# Minibinder design against Holdemania acyl carrier protein

The target was the acyl carrier protein from Holdemania.

Target sequence: MIEKILAIITEVTGQPQLTLQTDLVRDLQLNSFDVVNIIIAFENEFGIEIETREIRHIQKIKDIADYLEKLGLHD

Starting binder sequence: SNVLEELGKELKKLSNKDLIEILKEAVSYANEAGEGSPELEEVVREAEEEGFSPNLIEIYIISIVARMKDPEKLYNYLKKIIKKLQ

Predicted structure:
Amino acid sequence: MIEKILAIITEVTGQPQLTLQTDLVRDLQLNSFDVVNIIIAFENEFGIEIETREIRHIQKIKDIADYLEKLGLHD
Amino acid sequence: SNVLEELGKELKKLSNKDLIEILKEAVSYANEAGEGSPELEEVVREAEEEGFSPNLIEIYIISIVARMKDPEKLYNYLKKIIKKLQ
């Protein structure tokens, strides 16, 4: 699960050396389009729909892992 | 070429007040098109009341456009409003 999450973000952003503590905006300096691309990539990969309102809780890569675990998708 | 990428560039030029206006227009458009949801109205209310960062408001706007059946139509609508604000 975690390796898959990191691989998706590396593919979308082209940025290596990611950890669960990596902040999407602060550490990777992603623009808003990049963040939406990441969210869409996760929706497509896991066959889910992330509510727009939930996006406010996604700041670090760990937050994506926690959200997927909440949905029961963590392996 | 990519309307979402272009939207992001245009939104970055706006003040927080103008970003909230664009968010409200995007939600209203989605609702009138039958593609909205109750949670989007809550997003608008929270943005006005909680003082969200420009980044978060931009993400919300782009996300709404990306999830429309026809993102280009909403993008073109918002672009006209953005031009008037500038």

All structures and outcomes described here were predicted by a model, and none was measured experimentally.

## Trial 1: Glu5Leu

Binder Glu5, on helix 1, rested against target Phe33. Changing it to leucine was predicted to be harmless but no improvement, so the starting design remained the current lead. Leu5 met the same ring, suggesting that this contact did not need a negative charge.

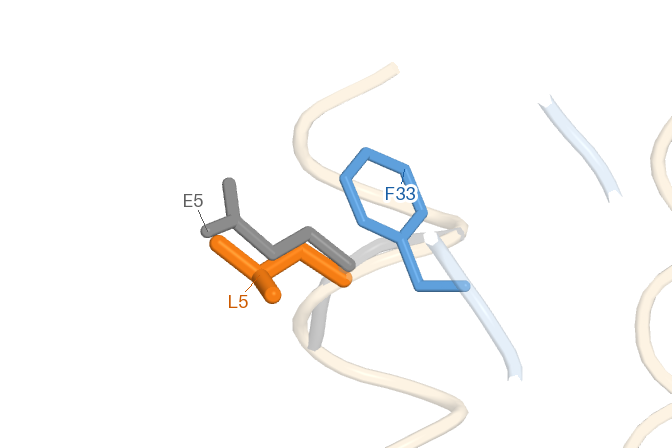
Glu5Leu beside target Phe33, with the old side chain in gray, the new one in orange and the target in blue. Here and below, any dashes link polar atoms that lie close in one sampled model; only those that persist from model to model count as bonds in the text.

## Trial 2: Glu5Phe/Phe52Val

Binder Glu5 touched target Phe33, and binder Phe52, in a loop, lay against target Arg56. The pair was expected neither to help nor to hurt and was not kept. Phe5 still met Phe33, while Val52 hardly reached Arg56. The binder also lost a salt bridge to target Arg53 and a hydrogen bond to target Thr52, apparently at little net cost.

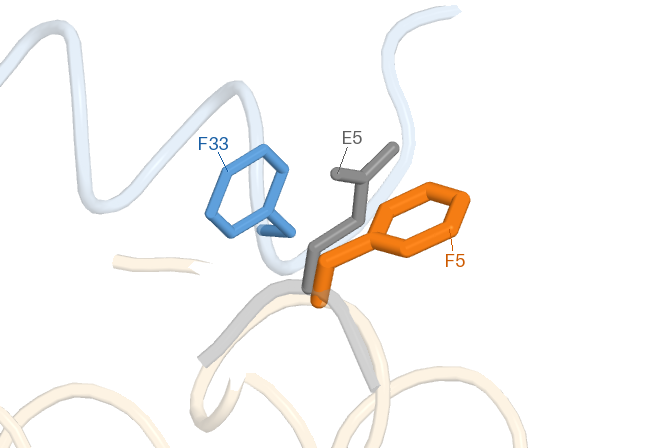
Glu5Phe beside target Phe33.

## Trial 3: Glu39Gln/Ile62Glu

Binder Glu39, on helix 3, hydrogen-bonded to the backbone of target Thr52 and Arg53, close to the like charge of target Glu51. Binder Ile62, on helix 4, covered target Ser32 and Val36.

The substitutions were predicted to be harmful and were dropped. Gln39 touched Glu51 but lost the backbone bonds, while Glu62 left Val36 and hydrogen-bonded to Ser32 and the target's Phe33 backbone. Relieving the repulsion probably did not repay the lost bonds and nonpolar contact.

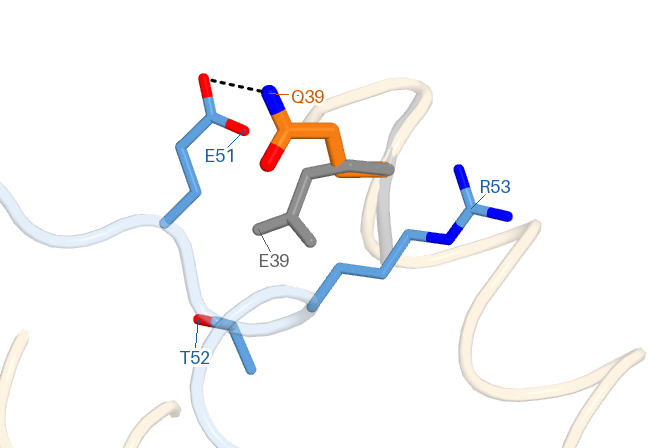
Glu39Gln with target Glu51, Thr52 and Arg53.

## Trial 4: Glu5Lys/Glu58Lys

Both substitutions reversed a charge: binder Glu5 sat against target Phe33, and binder Glu58, on helix 4, hydrogen-bonded to target Ser32. By the model, the variant was far less likely to bind, and it was discarded. Lys5 stayed on Phe33, but Lys58 only grazed Ser32, and binder Phe52 left target Arg56. The missing hydrogen bond may have contributed, though neither substitution was tried alone.

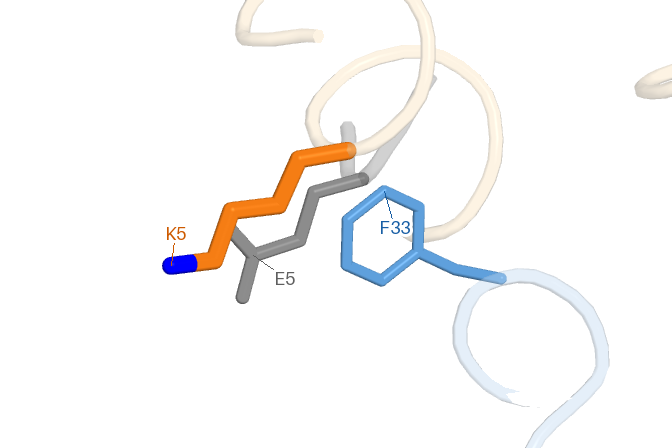
Glu5Lys next to target Phe33.

## Trial 5: Gly8Tyr

Binder Gly8, on helix 1, had no consistent contact with the target. Tyrosine here was expected to help, and the variant became the current lead. The new ring lay against target Asn31 and Phe33, probably filling space that glycine had left empty. Elsewhere, binder Ile59 reached target Val36, and the backbone of binder Asn55 lost its hydrogen bond to target Ser32.

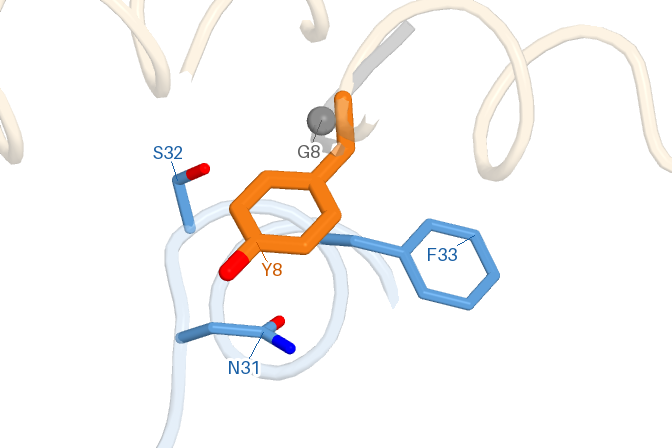
Gly8Tyr with target Asn31, Ser32 and Phe33.

## Trial 6: Tyr8Leu/Val43Thr

Binder Tyr8 contacted target Asn31 and Phe33, while binder Val43, on helix 3, leaned on target Arg53. The model rated this pair as harmful, so Tyr8 and Val43 stayed. Both new residues kept the old partners, and Leu8 added target Ser32, but contacts elsewhere shifted, with losses at target Thr52 and Val36. Leucine may have matched Phe33 less well than a ring, or threonine may have been too polar for its site.

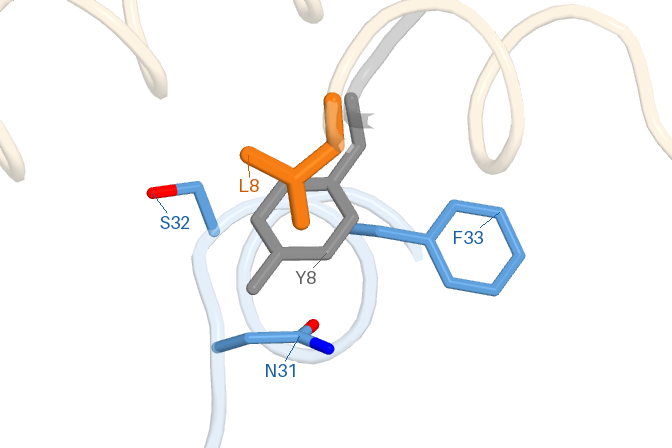
Tyr8Leu with target Asn31, Ser32 and Phe33.

## Trial 7: Leu56Arg/Ala66Ser

On binder helix 4, Leu56 lay along target Arg56, and Ala66 brushed target Ile40. Together the substitutions were expected to hurt badly, and the current lead was unchanged. The model could not place the variant reliably, leaving no new contacts to interpret. Repulsion between the introduced arginine and target Arg56 was one plausible cause.

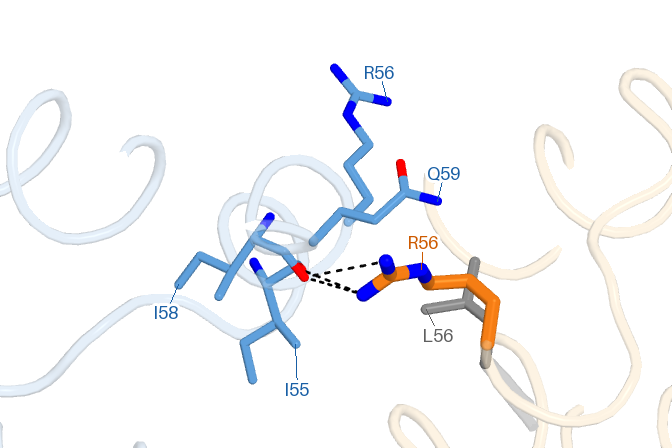
Binder Leu56Arg with target Ile55, Arg56, Ile58 and Gln59.

## Trial 8: Tyr8Phe/Ser63Tyr

Binder Tyr8 rested on target Asn31 and Phe33, and binder Ser63, on helix 4, scarcely reached target Val36 and Ile55. The pair was predicted to be helpful, and both substitutions entered the current lead.

Phe8 kept the same partners. Tyr63 settled against target Val36, Ile39, Glu43 and Ile55, hydrogen-bonding to Glu43 and the target's Ile50 backbone. Binder Tyr60 gained contact with Ile55 and bonds to the target backbone, while binder Arg67 lost its bonds to target Ile50 and Thr52. A ring covering a nonpolar patch, with its hydroxyl anchored at the edge, could explain the gain, although Ser63Tyr was not tried alone.

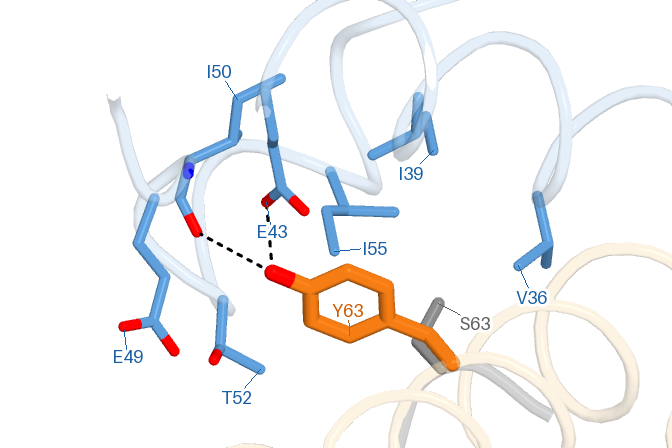
Ser63Tyr among target residues including Val36, Ile39, Glu43, Ile50 and Ile55.

## Trial 9: Phe8Tyr/Asn16Glu

Binder Phe8 touched target Asn31 and Phe33, whereas binder Asn16, on helix 2, had no lasting target contact. By the model, the variant was about as likely to bind as the current lead, which was retained. Tyr8 had the same partners, Glu16 stayed off the interface, and binder Asn55 lost a hydrogen bond to the target's Ser32 backbone. The hydroxyl at binder position 8 seemed to matter little, pointing to Tyr63 as the source of the preceding gain.

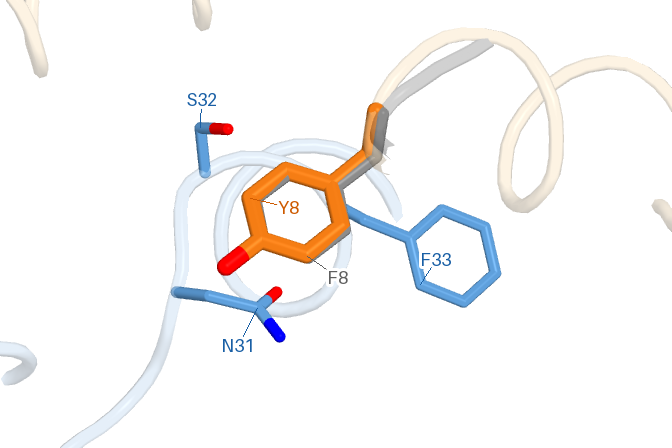
Phe8Tyr with target Asn31, Ser32 and Phe33.

## Trial 10: Ile59Ala/Ala66Ser

On binder helix 4, Ile59 contacted target Ser32, Val35 and Val36, and Ala66 skimmed target Ile40. The substitutions were expected to help, and both were carried forward.

Ala59 retained only Ser32, and Ser66 still hardly met Ile40. Binder Glu39, Val43 and Asn55 gained contact with target Glu51, Thr52 and Ser32, respectively, while binder Tyr60 lost its bonds to the target backbone. The smaller alanine may have let the helices settle differently, but the contacts did not clearly explain the gain.

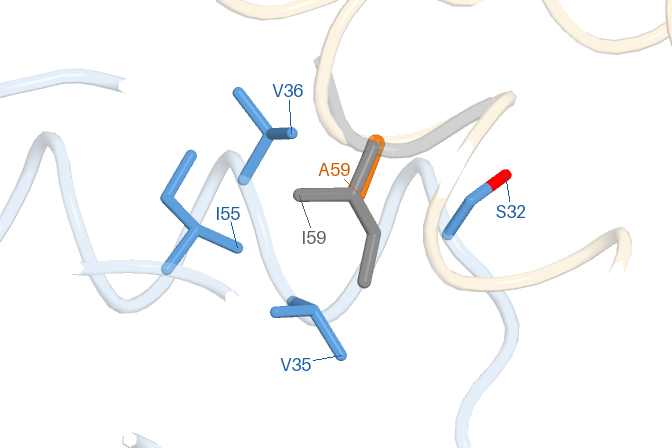
Ile59Ala with target Ser32, Val35, Val36 and Ile55.

## Trial 11: Ser66Met/Arg67Leu

Binder Ser66 lightly touched target Ile40, and its helix 4 neighbor Arg67 formed a salt bridge with target Glu49. Predicted to be very harmful, the pair was rejected. Met66 made fuller contact with Ile40, but Leu67 only brushed target Thr52, and binder Tyr63 left target Val36. Either the lost salt bridge or crowding by methionine could have been responsible.

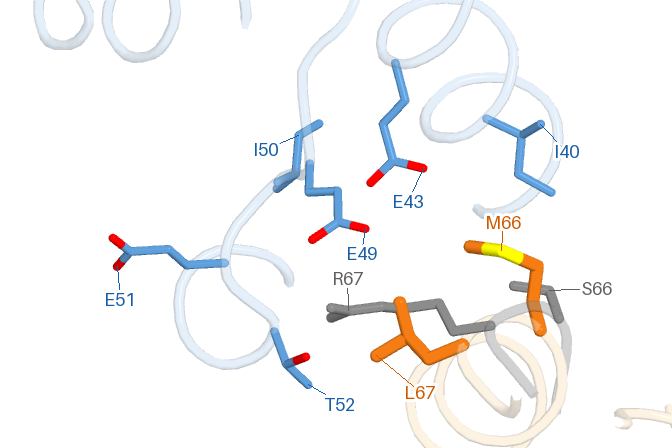
Ser66Met/Arg67Leu with target residues including Ile40, Glu43, Glu49 and Thr52.

## Trial 12: Glu5Gln/Phe8Val

Binder Glu5 and Phe8 both met target Phe33, and Phe8 also reached target Asn31. The model made this variant much less likely to bind, and it was set aside. Both new residues touched Phe33, but Val8 missed Asn31, and binder Tyr63 lost target Ile39. Valine, short and less suited to helices, was probably a poor replacement for the ring, though Gln5 may have contributed.

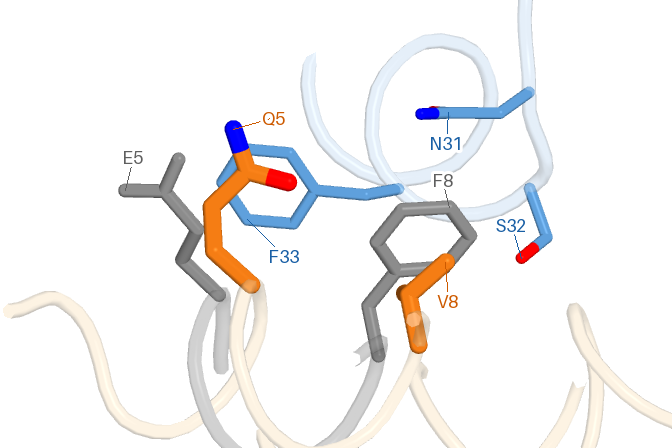
Glu5Gln/Phe8Val with target Asn31, Ser32 and Phe33.

## Trial 13: Phe8Leu/Ser66Pro

Binder Phe8 covered target Asn31 and Phe33, and binder Ser66 grazed target Ile40. These substitutions were expected to hurt severely and were not adopted. No dependable model of the complex emerged. Proline lacks a backbone amide hydrogen and may have distorted helix 4, on top of any cost from removing the ring on helix 1.

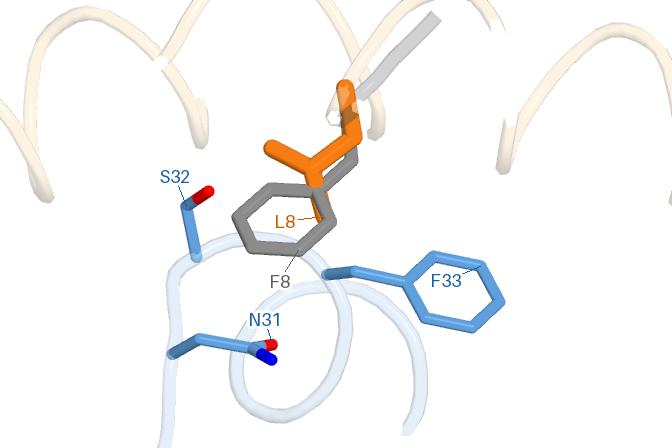
Phe8Leu, overlaid on the earlier design's pose, with target Asn31, Ser32 and Phe33.

## Trial 14: Tyr60Arg

Binder Tyr60, on helix 4, sat against target Thr52 and Ile55. Arginine was predicted to be harmful, so the current lead kept tyrosine. Arg60 still touched Thr52 and hydrogen-bonded to the backbone of target Thr52 and Arg53, but it left Ile55 and approached target Arg56. Charge repulsion and lost nonpolar contact probably outweighed the new bonds.

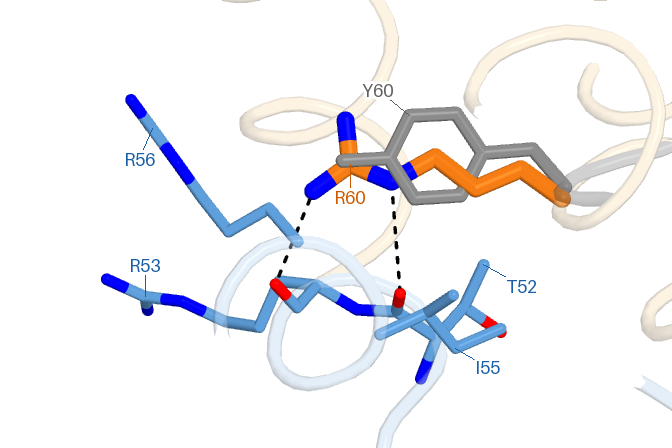
Tyr60Arg with target Thr52, Arg53, Ile55 and Arg56.

## Trial 15: Leu56Met/Tyr60Gly

Binder Leu56 contacted target Ile55 and Arg56, and binder Tyr60 contacted target Thr52 and Ile55. Binding was far less likely by the model, and neither substitution was kept. Met56 held only Arg56, and Gly60 scarcely met Thr52, so both positions lost Ile55. Uncovering that nonpolar side chain was a likely cost, and glycine may also have loosened helix 4.

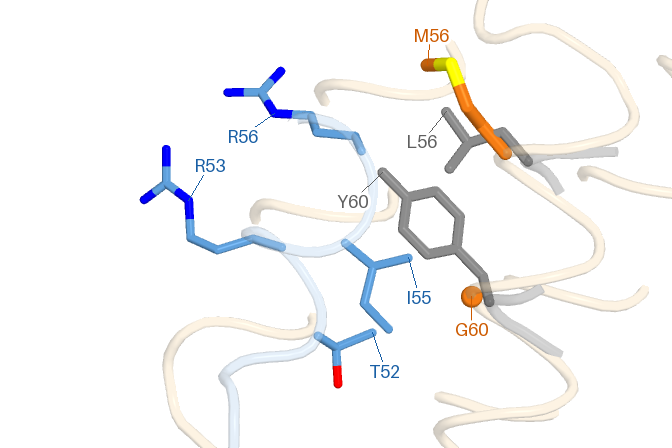
Leu56Met/Tyr60Gly with target Thr52, Arg53, Ile55 and Arg56.

## Trial 16: Asn55Asp/Leu56Phe

On binder helix 4, Asn55 touched target Ser32 and hydrogen-bonded to its backbone, while Leu56 lay against target Ile55 and Arg56. The pair was expected to hurt greatly and was dropped. Asp55 lost the bond and most contact with Ser32, Phe56 missed Ile55, and binder Glu46 lost its salt bridge to target Arg53. Aspartate's inability to donate a side-chain hydrogen bond, or a poor fit of the larger ring, could account for this.

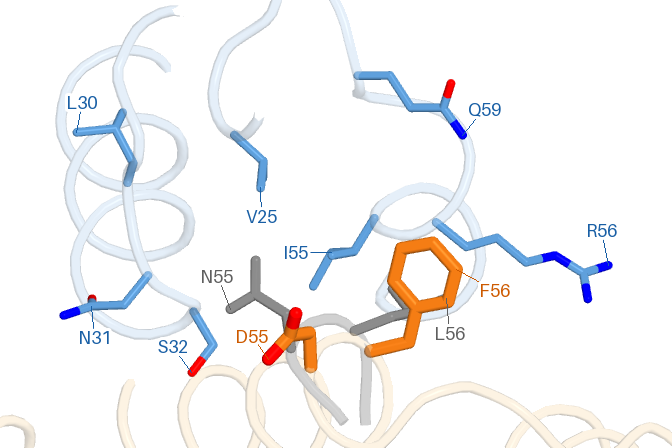
Asn55Asp/Leu56Phe with target residues including Ser32, Ile55 and Arg56.

## The final design and what the predictions favored

The best design came from trial 10 and differed from the start by Gly8Phe/Ile59Ala/Ser63Tyr/Ala66Ser. By the model, it was far more likely to bind than the starting design.

Final binder sequence: SNVLEELFKELKKLSNKDLIEILKEAVSYANEAGEGSPELEEVVREAEEEGFSPNLIEAYIIYIVSRMKDPEKLYNYLKKIIKKLQ

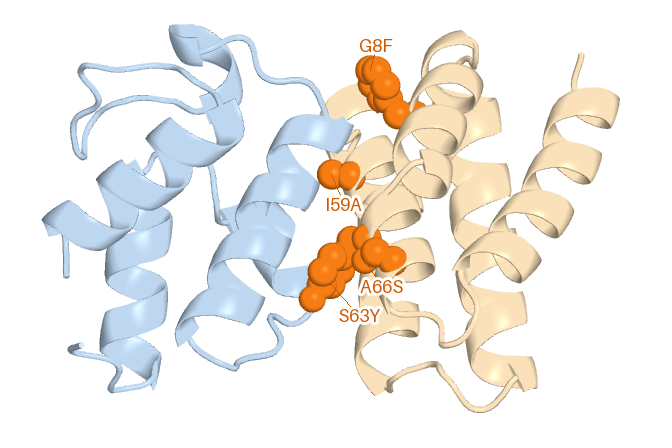
The final complex, with the target in pale blue, the binder in pale orange and side chains that differ from the start as orange spheres.

The predictions favored an aromatic ring, phenylalanine or tyrosine, at binder position 8 against target Asn31 and Phe33, while nearby position 5 tolerated glutamate, leucine or phenylalanine. On binder helix 4, they favored Tyr63 over target Val36, Ile39 and Ile55, with binder Leu56 and Tyr60 also covering Ile55. Alanine at binder position 59 and serine at 66 were favored as a pair.

Around this core, the best design kept hydrogen bonds from binder Asn55 and Glu58 to target Ser32, and from binder Glu39 to the target backbone. Salt bridges linked binder Glu46 and Glu50 to the target's arginines, and binder Arg67 to target Glu49.

The predictions argued against arginine at binder position 60, near target Arg56. With less certainty, because the substitutions came in pairs, they also disfavored arginine at binder position 56, aliphatic residues at 8, glycine or proline within helix 4, and changes that broke the polar links at 39, 55, 58 or 67.